Side-chain replacements in a minibinder against a Chloroflexota FHA domain protein

The target is an FHA domain-containing protein from Chloroflexota, and the sequence used may be just one domain of it. Its site lies mostly on beta strands, where aliphatic side chains form a hydrophobic patch bordered by charged residues.

Target sequence: MSEDNMTNQSDRPTELYDPNVHGAGARGGRRKTEVLEPKGPRIIAMLVGVEGAPGVAGHIFRLSTVAGTSIGRDYENDIVLDEPAVSGQHAKVKLDEVEKGRLQFFIQDLASENGTVVNGQKIIKHYLTENDRITLGRATLVFKIIDDTPGA

Starting minibinder, 72 residues: SLKLFIFILIVELNKENGGIPIDGYFPKIDKFLEEIVELTKGMSEEEKKEYARKKAKEFFKKIREEYLKEQQ

A model of the two together, with the target as the first chain:
Amino acid sequence: MSEDNMTNQSDRPTELYDPNVHGAGARGGRRKTEVLEPKGPRIIAMLVGVEGAPGVAGHIFRLSTVAGTSIGRDYENDIVLDEPAVSGQHAKVKLDEVEKGRLQFFIQDLASENGTVVNGQKIIKHYLTENDRITLGRATLVFKIIDDTPGA
Amino acid sequence: SLKLFIFILIVELNKENGGIPIDGYFPKIDKFLEEIVELTKGMSEEEKKEYARKKAKEFFKKIREEYLKEQQ
């Protein structure tokens, strides 16, 4: 699939300095380390296809928390909607910090020909709430969040 | 996660069975997810998944039958 982005770097990340040769850190590496899961909320966000483009109904599009997710008719998009009323580069979804420590996805129209409609209203930029219904051309997607917090 | 596992399973079941307009059932699905989490408290992870899989199939069958009756 996609190997188009390297982890923050050039072709090959340099090996991290290993202090076990030069310092006390070596002893830490001999014990099994308990893997700690983050204790805060775990949110998995997706767009669920409803109708209006080939292959869209029932398809789950996971949303990126880092690079953003592009939506459009052109095959270069992360979400490809093969529907004539969808612009080549129609919209993007990104995670934004709206307040200190609070993250929220938004969708932004990329000057599409037919616009981006959320819950029946044409938007330029809209912060997403669960179950928001998004229409691009004839295609409809629904924003879904699953709270995957342990112990809930 | 259990909720994600169930949600994906229901969506996949829908795709395999002709595809009802599943988004119209998202509120019922959300309530179902909460119910399963509550009912499976105290079970092992394996027991949770087994119980949830059985209940998700029953739940999907019920909403699909409901939809089909309304189309008559």
């Amino acid at each position: 699939m996609s190997e188009d982005n390297m982890t923050n770097q050039s072709d090959r990340p340099t090996e991290l300095y290993d202090p076990n040769v030069h310092g006390a850190g070596a002893r830490g590496g001999r014990r099994k380390t308990e893997v700690l899961e983050p204790k805060g909320p775990r949110i998995i966000a997706m767009l669920v296809g409803v109708e209006g483009a080939p292959g869209v109904a029932g398809h789950i599009f996971r949303l990126s928390t880092v690079a953003g997710t592009s939506i459009g008719r052109d095959y270069e998009n992360d979400i490809v909607l093969d529907e004539p009323a969808v612009s080549g580069q129609h919209a993007k979804v990104k995670l934004d910090e709206v307040e200190k420590g609070r993250l929220q996805f938004f969708i932004q129209d990329l000057a599409s020909e037919n616009g981006t409609v959320v819950n029946g209203q044409k938007i330029i930029k809209h912060y997403l709430t669960e179950n928001d219904r998004i229409t691009l051309g004839r295609a409809t997607l629904v924003f879904k969040i699953i709270d995957d917090t342990p112990g809930a | 996660s259990l909720k994600l596992f169930i949600f994906i399973l229901i969506v996949e079941l829908n795709k395999e069975n002709g595809g009802i307009p599943i988004d119209g059932y998202f509120p019922k699905i959300d309530k179902f997810l909460e119910e399963i989490v509550e009912l499976t408290k105290g079970m092992s992870e394996e027991e949770k998944k087994e119980y949830a899989r059985k209940k998700a199939k029953e739940f999907f069958k019920k909403i699909r039958e409901e939809y089909l009756k309304e189309q008559q």

On the binder's first helix, Leu4, Phe7, Val11 and Lys15 lie against a target surface that includes Ile44, Met46, Val48, Gly58, Ile60 and Ile146. On its second, Asp23, Phe26 and Asp30 face the area around target Val50, Arg133, Val142 and Lys144.

All complexes here are modeled, so the structures and their binding outcomes are predictions rather than measurements. Each step makes one or more replacements in the template, meaning the best design so far.

The first step, L33V in the second helix, is predicted to weaken binding. Binder Leu33 has no lasting contact with the target, yet the valine variant cannot be placed reliably. The cause may be internal, since valine is shorter and less suited to a helix.

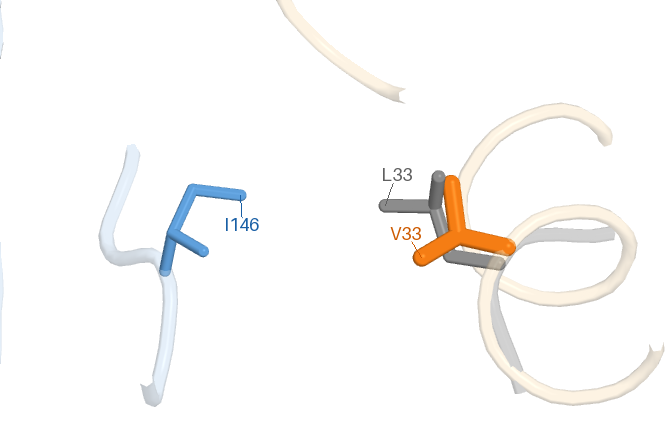
L33V laid onto the earlier pose near target Ile146, with the old side chain gray, the new one orange and target residues blue. Here and below, any dashes link polar atoms that lie close in one sampled model; the discussion ignores those that don't recur across predictions.

D23E is predicted to strengthen binding, and this variant becomes the template. Both acids rest against target Val50 and Val142 and form a salt bridge with Arg133, so the contacts alone do not explain the gain. Glutamate's extra methylene may let it reach the arginine more comfortably.

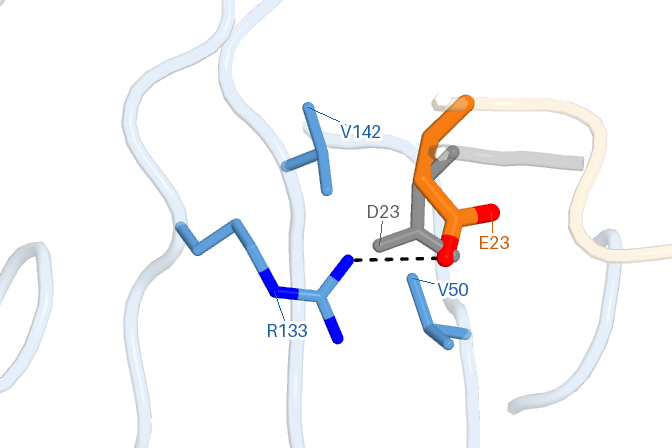
D23E with target Val50, Arg133 and Val142.

Together, F5G/D30H are predicted to diminish binding sharply. Binder Asp30 pairs with target Lys144 while sitting near the like-charged Glu130, whereas binder Phe5 makes no regular contact. The variant has no dependable pose. Histidine gives up the negative charge and glycine may loosen the first helix, and either could be responsible.

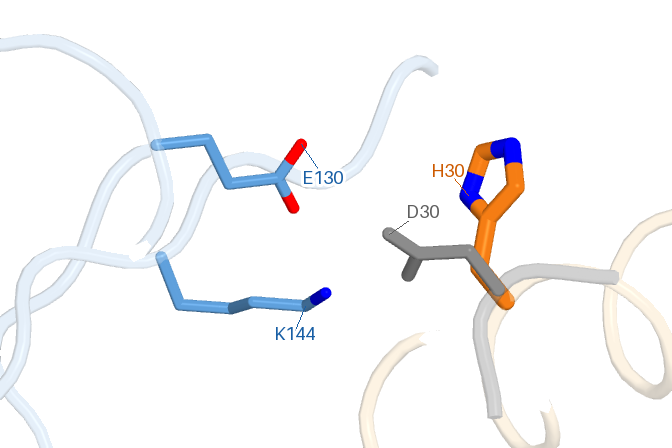
D30H with target Glu130 and Lys144.

With E23D/V37I, binding is predicted to weaken. Binder position 23 keeps its partners, while position 37 loses a glancing touch on target Ala152. The result agrees with the earlier preference for glutamate, although isoleucine may contribute.

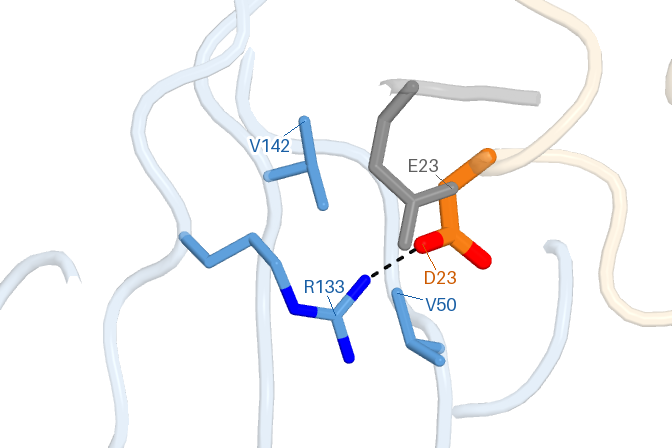
E23D with target Val50, Arg133 and Val142.

D30G alone is predicted to weaken binding greatly. It removes the carboxylate that pairs with target Lys144, and the binder's placement becomes uncertain. Binder Asp30 therefore matters in its own right, probably through that salt bridge, though glycine could also destabilize the helix.

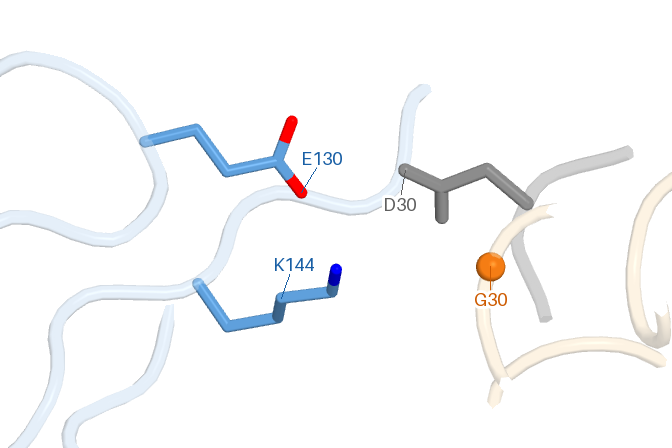
D30G with target Glu130 and Lys144.

The replacement L4G is predicted to diminish binding severely. Leucine sits against target Ile44, while glycine only grazes Ile44 and Ile146, and binder Phe7 also loses its contact with target Ile60. A side chain here seems to cover the edge of the patch and help seat the first helix.

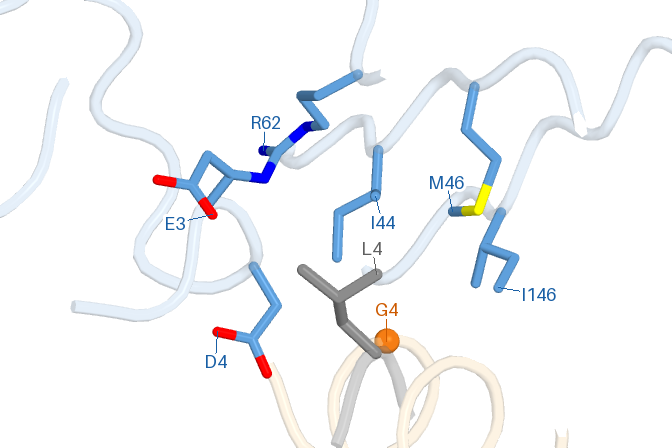
L4G with target residues including Ile44, Met46, Arg62 and Ile146.

K3I/F26E is predicted to weaken binding by a wide margin. In the template, Lys3 lies on target Ile146 and hydrogen-bonds to the backbone of Asp147, while binder Phe26 covers target Val48, Val142 and Lys144. No trustworthy pose emerges for the variant. Placing a charge against two valines is likely costly, but that cannot be separated from losing the lysine.

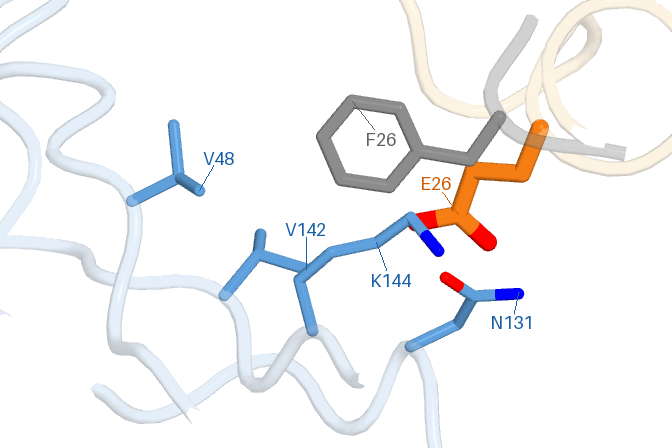
F26E laid onto the earlier pose, with target Val48, Asn131, Val142 and Lys144.

For F7M, the prediction is strongly diminished binding. Binder Phe7 sits in the middle of the site, touching target Met46, Val48, Ile60, Lys144 and Ile146, and methionine leaves the complex poorly defined. Hydrophobicity alone appears insufficient here: a flexible chain probably cannot fill the space as a broad, rigid ring does.

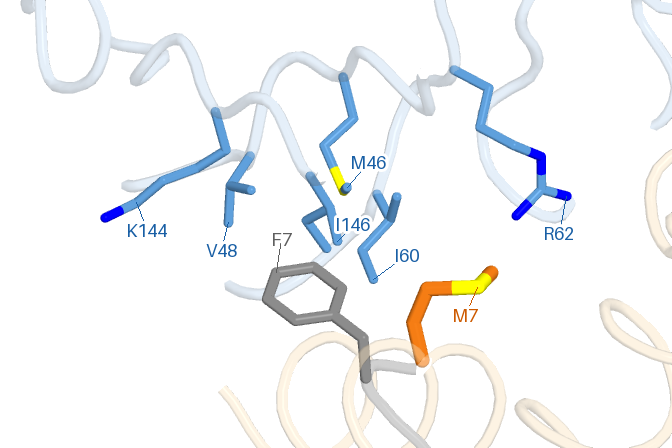
F7M with target Met46, Val48, Ile60, Arg62, Lys144 and Ile146.

S1L, at the binder's N-terminus, leaves predicted binding about the same. Serine touches and hydrogen-bonds to target Asp148, and leucine keeps a hydrogen bond through its backbone, which may be why the side chain matters little. The template retains Ser1.

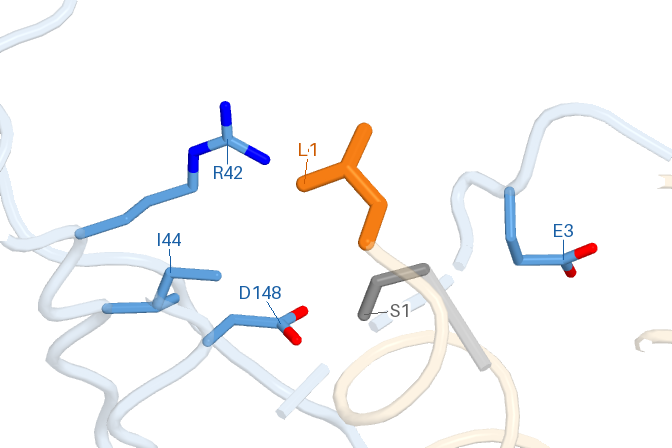
S1L with target Glu3, Arg42, Ile44 and Asp148.

The pair I8R/G24E is predicted to boost binding, and both replacements enter the template. Binder Arg8 settles against target Ile60, which isoleucine only brushes. Binder position 24 has no persistent contact before or after, but exchanging glycine for glutamate may steady the second helix. The gain could come from either change.

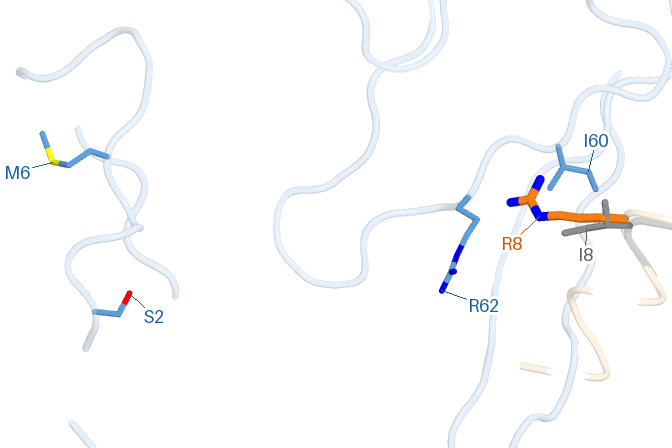
I8R with target Ser2, Met6, Ile60 and Arg62.

D30E is predicted to diminish binding greatly. The charge is unchanged, yet the model no longer settles on a bound arrangement. A plausible reading is that aspartate has the length to meet target Lys144 while tolerating nearby Glu130, and a longer acid upsets that balance. The same lengthening that helps at binder position 23 thus hurts here.

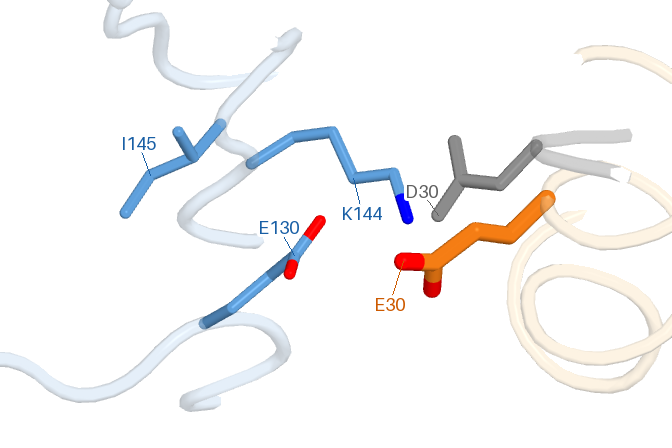
D30E with target Glu130, Lys144 and Ile145.

Combining L4E/D30K is predicted to weaken binding substantially. Binder Leu4 touches target Ile44 and Arg62 in this template. Glutamate keeps Ile44 and forms a salt bridge with Arg62, but comes close to the negative Asp148. Binder Lys30 trades the target Lys144 bridge for one with Glu130 and a hydrogen bond to the Ile145 backbone. The pose shifts, and although some contacts are gained, binder Phe7 leaves target Val48 and Lys144, and binder Lys3 leaves target Ile146. The new charge pairs apparently cannot repay the disturbed packing.

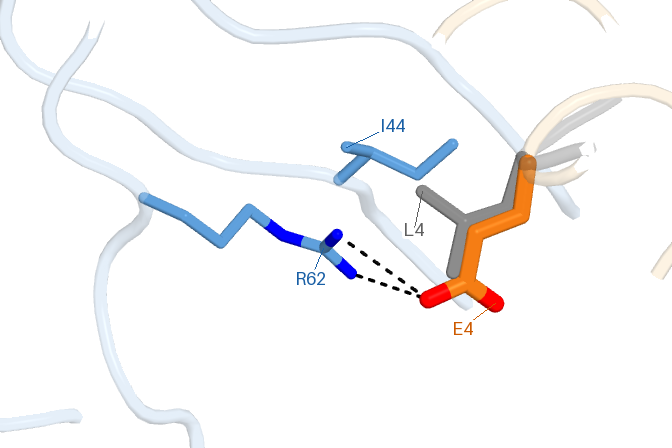
L4E with target Ile44 and Arg62, the old binder laid onto the new pose.

With F26Y/D30E, binding is predicted to diminish steeply. The variant lacks a reliable pose, so the fate of the ring's packing and of the bridge to target Lys144 is unknown. Because D30E causes a large loss alone, this step says little about tyrosine.

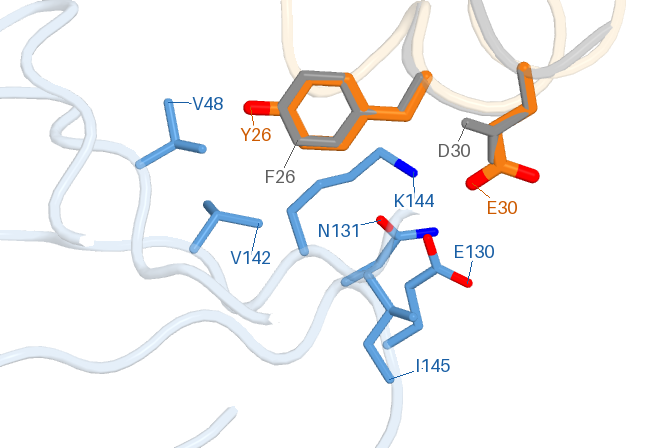
F26Y/D30E laid onto the earlier pose, with target Val48, Glu130, Asn131, Val142, Lys144 and Ile145.

L4W/R8E is predicted to weaken binding. Tryptophan adds target Met46, Ile60 and Ile146 to leucine's contacts, while binder Glu8 scarcely reaches target Ile60. The indole may be too bulky, or losing arginine may outweigh a useful ring. Wider contact at one position does not guarantee a better design.

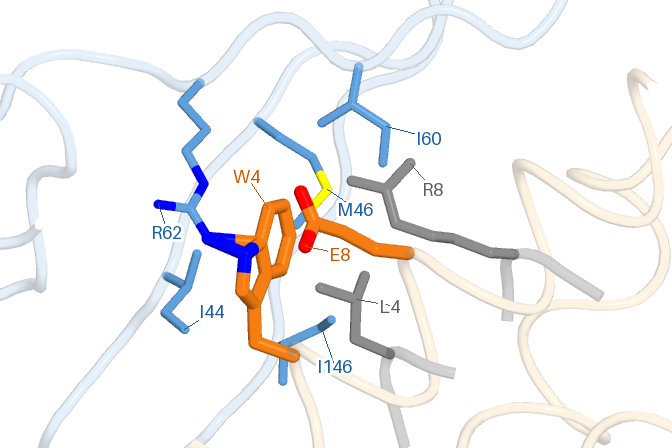
L4W/R8E with target Ile44, Met46, Ile60, Arg62 and Ile146.

The step S1Q/E23A is predicted to diminish binding heavily, and it leaves the pose in doubt. Alanine cannot pair with target Arg133 and offers less surface to Val50 and Val142. Since binder position 1 tolerates leucine, losing Glu23 is the likelier cause, though glutamine might disturb the hydrogen bond to target Asp148.

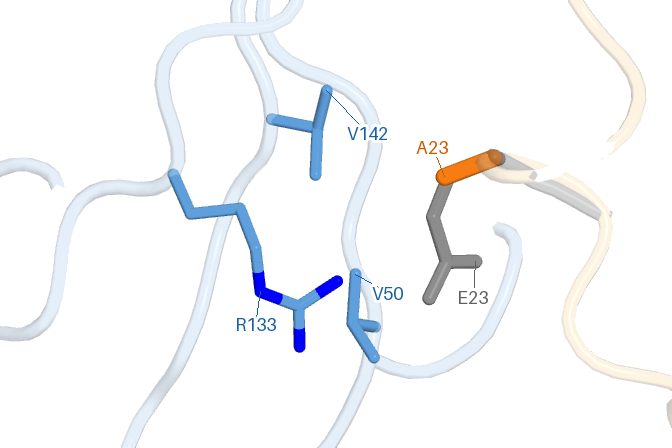
E23A laid onto the earlier pose, with target Val50, Arg133 and Val142.

L4F/L39E is predicted to strengthen binding, and both replacements are kept. The pose shifts, with binder Phe4 retaining target Ile44 and Arg62 and adding Met46 and Ile60. Binder position 39 makes no sustained contact in either form. Fuller coverage of the patch by the ring is the natural explanation, but no variant isolates it.

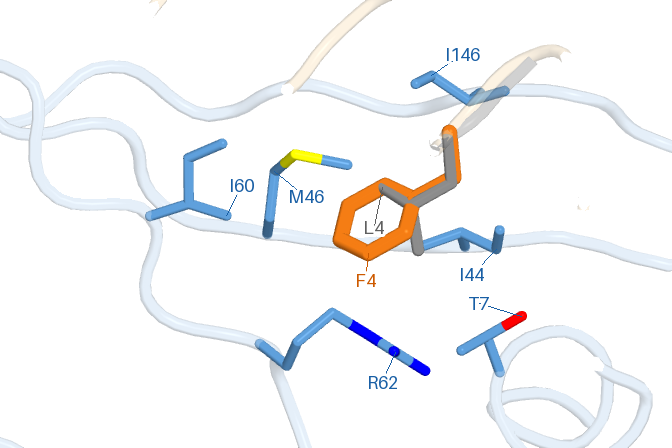
L4F with target Thr7, Ile44, Met46, Ile60, Arg62 and Ile146, the old binder laid onto the new pose.

The best design overall carries L4F/I8R/D23E/G24E/L39E. It is predicted to bind far more strongly than the start, and its interface is modeled with confidence.

Final sequence: SLKFFIFRLIVELNKENGGIPIEEYFPKIDKFLEEIVEETKGMSEEEKKEYARKKAKEFFKKIREEYLKEQQ

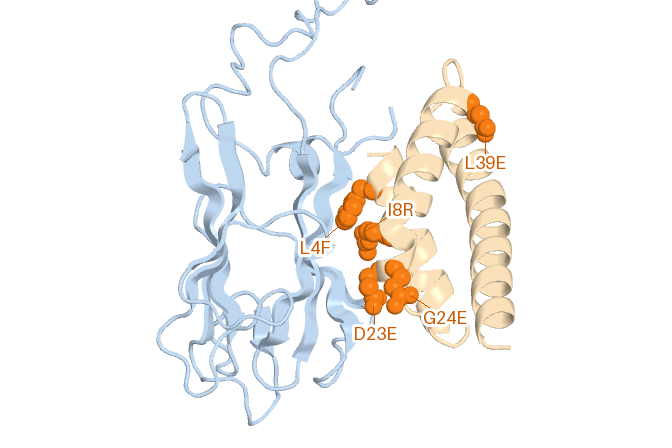
The whole final complex, with the target pale blue, the binder pale orange and side chains that differ from the start as orange spheres.

The predictions favor a binder that covers this target's hydrophobic strands with phenylalanine at positions 7 and 26 and a sizable hydrophobic residue at position 4, also phenylalanine in the best design. Two binder acids support this core, each with a preferred length: Glu23 for target Arg133 and Asp30 for target Lys144. Binder Arg8 and Glu24 are favored as a pair, while Lys3, Val11 and Lys15 make contacts whose individual worth is untested. The predictions argue against glycine at position 4, methionine at 7, valine at 33 and any tested departure from Asp30. Less certainly, they also disfavor an acid at 4 or 26, losing the acid at 23, and new salt bridges that come at the expense of packing around Phe7.